Design review of a minibinder against a Bacteroidales XRE family transcriptional regulator

The target was an XRE family transcriptional regulator from Bacteroidales, possibly a single domain of it.

Target sequence: MNSEKDYPADTKKLRDYMFNLRYCEYNTTRKLLVEACMVPGYTFNNWLSGTARIPELAKQKINEVTGKQIF

Starting binder: QKKKELKEKLEKKYNRPMNKLFMIKQNLRDKAEEAGKNKGGSKEEEDFYENAAKFLEIAIQRYQKEFKKFIKEFLD

In silico complex, binder last:
Amino acid sequence: MNSEKDYPADTKKLRDYMFNLRYCEYNTTRKLLVEACMVPGYTFNNWLSGTARIPELAKQKINEVTGKQIF
Amino acid sequence: QKKKELKEKLEKKYNRPMNKLFMIKQNLRDKAEEAGKNKGGSKEEEDFYENAAKFLEIAIQRYQKEFKKFIKEFLD
Repeated sequence: MNSEKDYPADTKKLRDYMFNLRYCEYNTTRKLLVEACMVPGYTFNNWLSGTARIPELAKQKINEVTGKQIF
Repeated sequence: QKKKELKEKLEKKYNRPMNKLFMIKQNLRDKAEEAGKNKGGSKEEEDFYENAAKFLEIAIQRYQKEFKKFIKEFLD
């Protein structure tokens, strides 16, 4: 269930996307992704911090909603 | 053109640390919410995290104000 290779790479990809957003877009984007993935906010925080694996369906939804190939 | 490029470059470098601060603030608010839901009603713990998030929010707003002031004075 836990792949260290996939896990850190996915964390970095999400962090690179989120932290390079314009600062005025960060909170709105976070809220959109939390709602689209249908997870609690703390789960999204754990994805960014690398303490939780990002599920495959969540990765698909994030790419879909942002219109970008983040993952 | 030269000022526009510098402004964009500075805003880009400003985004990353600011977005990290937003993440930390949200983590503190989530901890406060979780503390409020805990058995026994941990009001002291909830207040601690809420106050920490409030102080961070104030610091963030001051930093944003100074950054906007700098851009306006020197690049706009």

All structures and binding effects described here were computed, and none was measured.

Trial 1 made R16Q and D30E in the binder's first helix, and predicted affinity was lower than for the starting design. Binder R16 had formed a salt bridge with target D16, hydrogen-bonded to target N20 and rested on target F19. Binder D30 had paired with target R30 and contacted target Y42 and N45. Glutamine removes a charge and glutamate lengthens the reach of one, but the variant had no reliable pose to show which mattered.

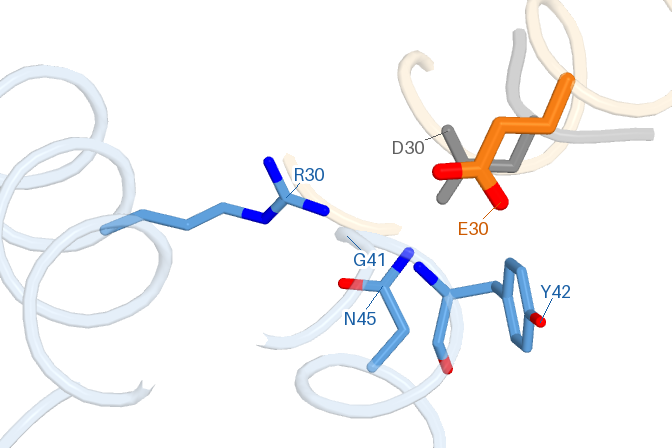
D30E near target R30, Y42 and N45, with the old side chain gray, the new one orange and target residues blue. The close-ups each come from a single predicted structure, whose polar contacts are dashed; the text goes by what most predictions agree on, which may be fewer bonds.

Trial 2 paired N19Y with Q26E and was inferior by the score. Binder N19 had hydrogen-bonded to the backbone of target M18, F19 and L21, while binder Q26 lay against target R30. A bulky tyrosine probably could not reproduce the small amide's bonds, although the modelled placement was too uncertain to confirm this.

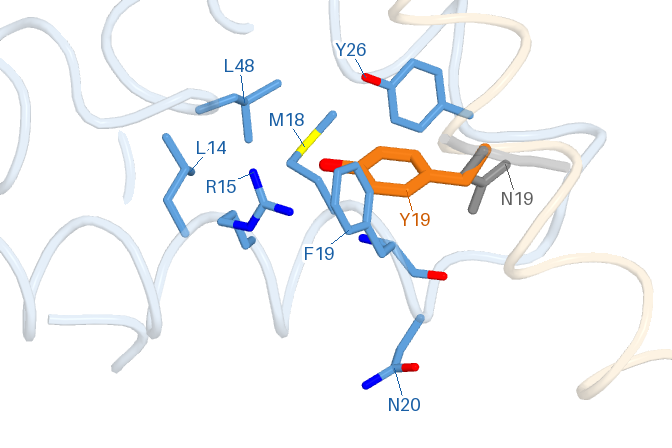
N19Y laid onto the earlier design's pose, near target M18, F19 and Y26.

In trial 3, M23E and K68I lowered predicted affinity. Binder M23 had sat against target F19 and L48, and binder K68, in the second helix, against target Y23. No dependable pose emerged. Putting a charge on a hydrophobic patch was a plausible cost, though the mutations were not separated.

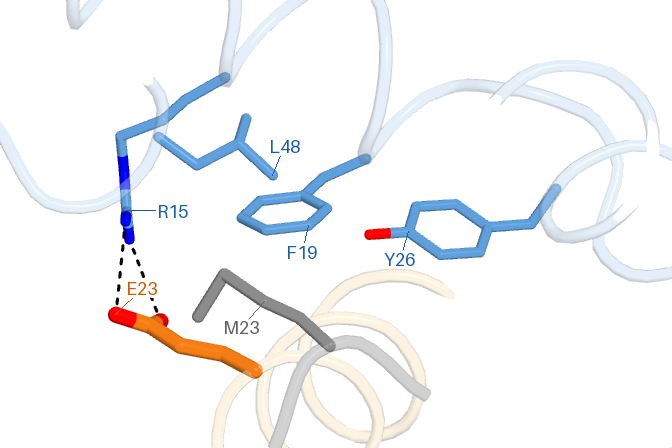
M23E beside target F19, Y26 and L48.

Trial 4 made M23F alone, and predicted affinity rose. The phenylalanine kept methionine's contacts with target F19 and L48 and also reached target N45 and S49. A broad, nonpolar ring apparently covered this patch more fully. This design became the running best.

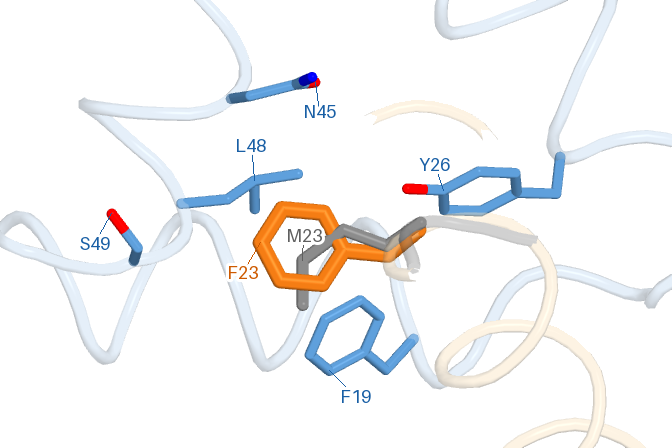
M23F among target F19, N45, L48 and S49.

Trial 5 added F22Y and Q26D, proved superior by the score, and was carried forward. Binder D26 stayed against target R30 and now formed a salt bridge with it. The ring at binder position 22 kept target Y26 but exchanged target Y23 for N27, a polar neighbor suited to tyrosine. Binder Q64 also met target Y23, and binder R16 gained a backbone hydrogen bond with target F19. Either mutation could have supplied the gain.

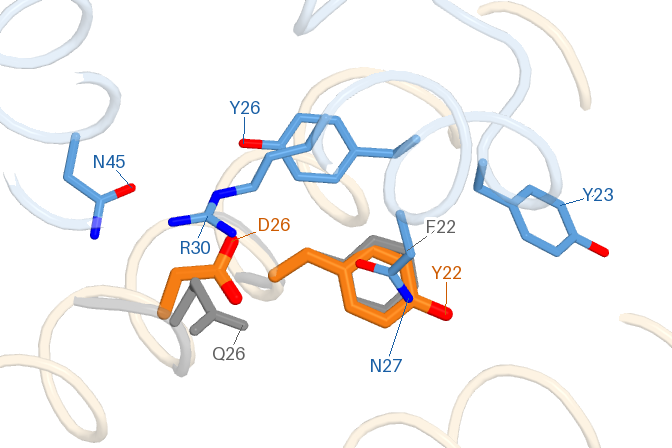
F22Y and Q26D with target Y23, Y26, N27 and R30.

With R16F and N19L in trial 6, predicted affinity fell far below the running best. Neither hydrophobic side chain could supply the polar bonds that binder R16 made to target D16 and N20, or that binder N19 made to the target backbone. That loss was a likely cause, but the variant could not be placed with confidence.

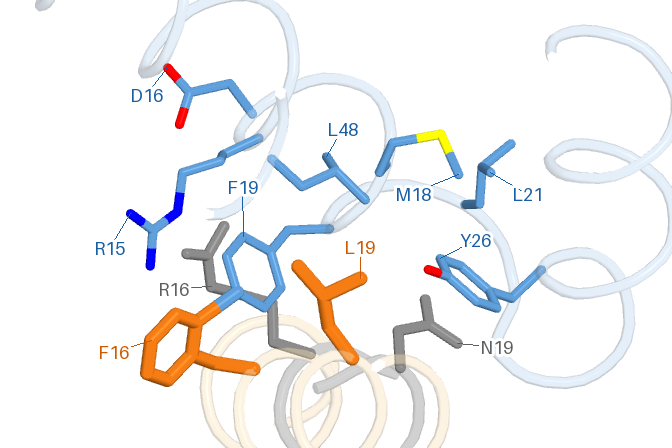
R16F and N19L near target D16, M18, F19 and L21.

Trial 7 combined Y14V, N19M and N27Q and was far inferior by the score. Binder M19 touched target F19, L21, R22, Y23 and Y26 but made none of asparagine's backbone hydrogen bonds, and binder N15 lost its own bond to the target Y23 backbone. Binder V14 lost tyrosine's contact with target Y23, while binder position 27 only grazed target N45 either way. Binder R16 and K20 also lay near the like charge of target R15. Wider nonpolar contact seemingly could not offset these changes.

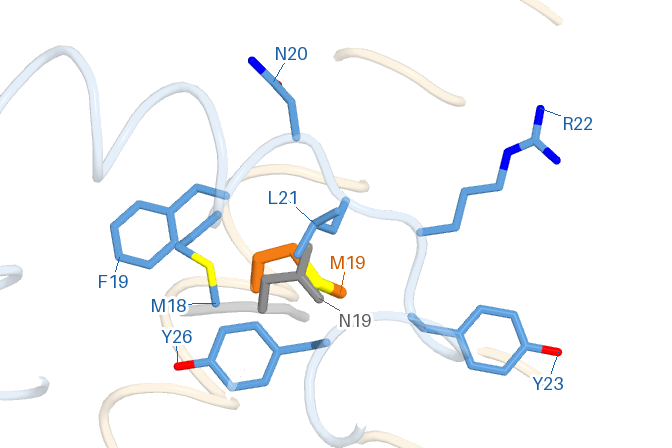
N19M beside target M18, F19, L21, R22, Y23 and Y26.

Trial 8 introduced N15S, K39Y and K68E, which together raised predicted affinity and gave the new running best. The smaller binder S15 kept the hydrogen bond to the target Y23 backbone and shifted its packing from target L21 and R22 to R22 and Y23. Binder E68 hydrogen-bonded to target Y23, where lysine had only rested against it. Binder E11 gained a salt bridge with target R22, though binder R16 lost its backbone bond. Loop position 39 of the binder made no lasting contact, so the new polar pairs were the likelier explanation.

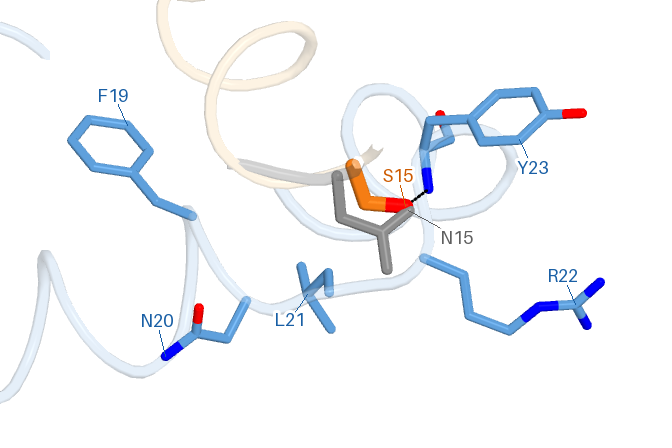
N15S beside target L21, R22 and Y23.

The mutations of trial 9, R16E, Y22M and F67R, left the design inferior by the score. Binder E16 lost arginine's bonds to target D16 and N20 and only brushed target F19, as might be expected of an acid placed near another acid. Binder M22 traded target N27 for Y23, and binder R67 gave up phenylalanine's contact with target Y23. Any of these could have contributed.

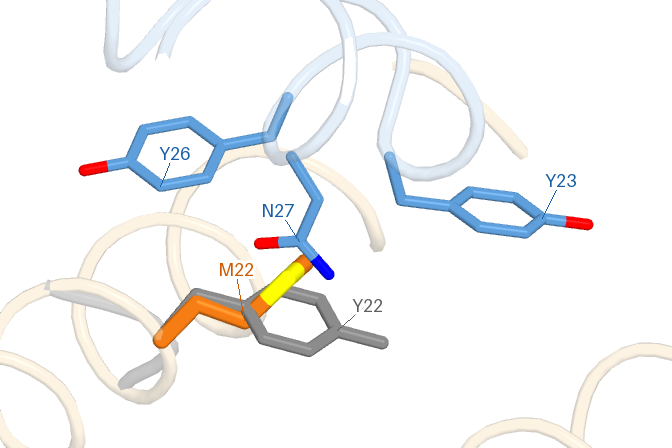
Y22M with target Y23, Y26 and N27.

Predicted affinity was higher in trial 10, with Y14F and Q64I, and both were kept. The two binder positions lay against target Y23 before and after, so no new partner explained the gain. Each mutation removed a polar group, which may have given that target ring a more hydrophobic surround.

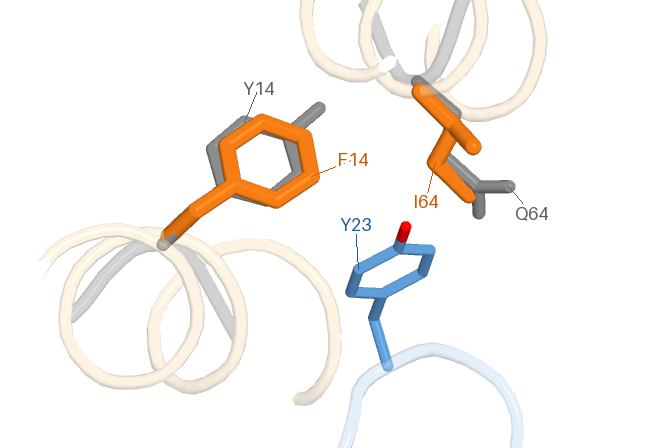
Y14F and Q64I around target Y23.

Trial 11 tried M18I with E45L and was about level with the running best by the score. Binder I18 made fuller contact with target Y23 than methionine had, to no evident benefit. Binder position 45, in the second helix, had no steady target partner in either form. Neither mutation was kept.

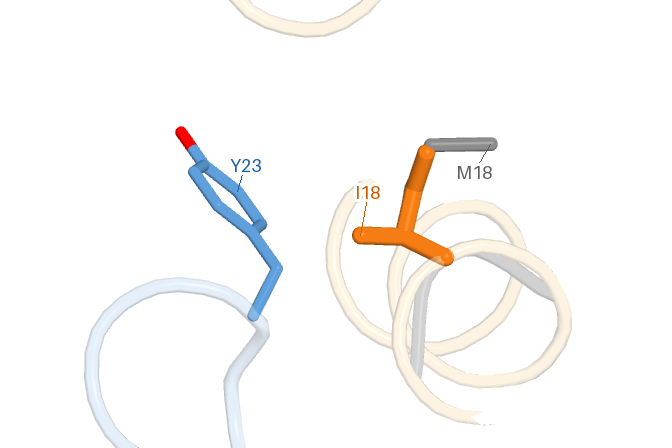
M18I next to target Y23.

Trial 12 made only F67I, and predicted affinity dropped. Phenylalanine had packed against target Y23, whereas isoleucine scarcely reached it, and binder F14 and E68 lost their packing there too. Binder M18 moved into contact with that ring and binder R16 formed a salt bridge with target D16, without making up the difference. The aromatic side chain appeared to help organize the cluster around target Y23.

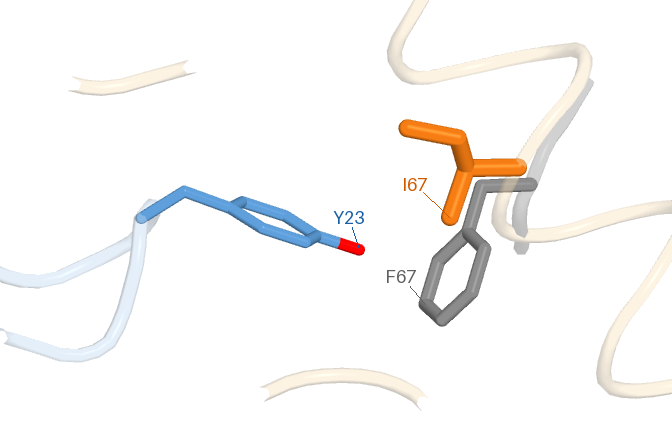
F67I next to target Y23.

D30F, alone in trial 13, left predicted affinity essentially unchanged and was not retained. Binder D30 had touched target Y42 and hydrogen-bonded to target N45. The ring instead spread over target R30, G41, Y42 and N45, and the backbone of binder F23 picked up a bond to target N45. These gains may simply have balanced the lost aspartate bond.

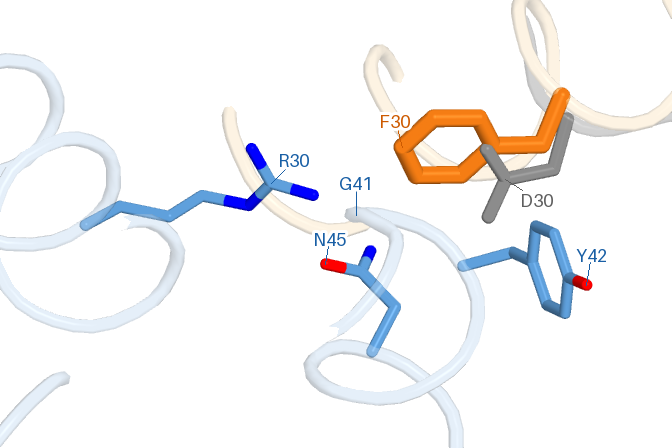
D30F among target R30, G41, Y42 and N45.

Trial 14 brought F14Y and Y22A, and predicted affinity was much lower. Binder A22 still touched target Y26 but lost target N27. Binder Y14 no longer held target Y23, although binder M18 gained contact there. Since earlier running bests had carried Y14, removing the ring at binder position 22 was the likelier main cause, though it was not tested alone.

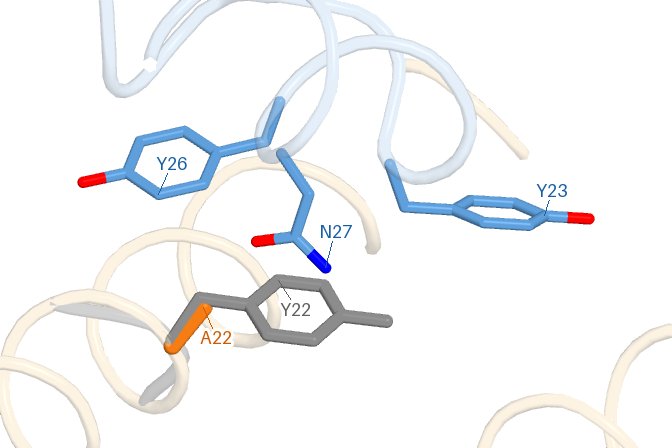
Y22A near target Y23, Y26 and N27.

In trial 15, M18I and F74N made little difference by the score, and the running best stood. Binder I18 again sat more firmly on target Y23 without a payoff. Binder position 74, in the second helix, had no persistent target contact with either side chain.

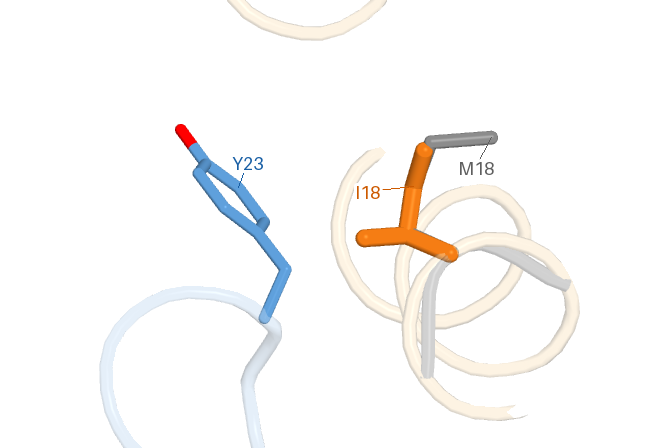
M18I beside target Y23.

Trial 16 made K20Q and E46S, with predicted affinity about the same, so neither was adopted. Binder Q20 lay against target F19 as lysine had, suggesting that this contact did not need a charge. Binder position 46 made no steady target contact before or after.

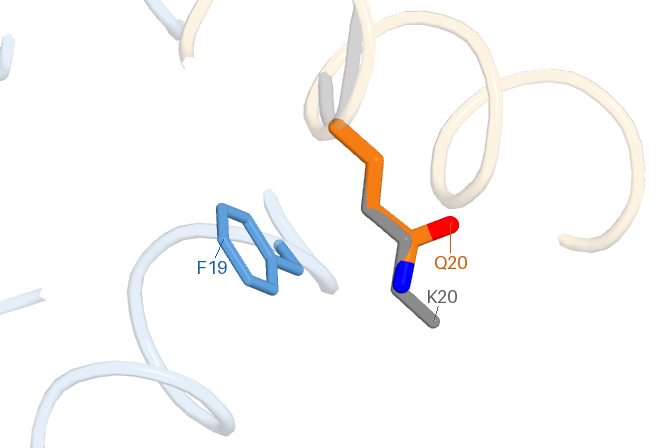
K20Q against target F19.

The best design overall came from trial 10 and carried Y14F, N15S, F22Y, M23F, Q26D, K39Y, Q64I and K68E. It was far superior to the start by the score, and its interface was predicted with confidence.

Final binder: QKKKELKEKLEKKFSRPMNKLYFIKDNLRDKAEEAGKNYGGSKEEEDFYENAAKFLEIAIQRYIKEFEKFIKEFLD

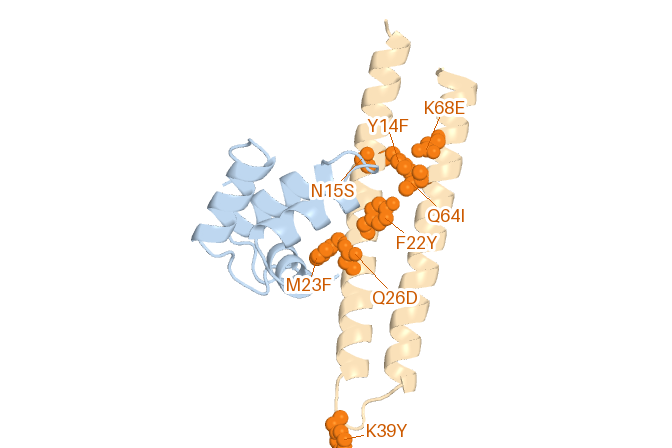
The whole final complex, with the target pale blue, the binder pale orange and side chains differing from the start as orange spheres.

The predictions favored two aromatic anchors, each supported by a single mutation: binder F23 on the patch around target F19 and L48, and binder F67 against target Y23. Around that tyrosine, the best design also placed nonpolar F14 and I64 and hydrogen-bonding S15 and E68. Evidence from combined mutations favored a ring at binder position 22 against target Y26, asparagine at binder position 19 to bond with the target backbone, and arginine at binder position 16 near target D16 and N20. Binder acids E11 and D26 suited target R22 and R30, while binder positions 18, 20 and 30 tolerated the replacements tried. The predictions argued against shrinking the rings at binder positions 22 and 67, putting an acid at 23, or replacing R16 or N19, since every variant that did so fared worse.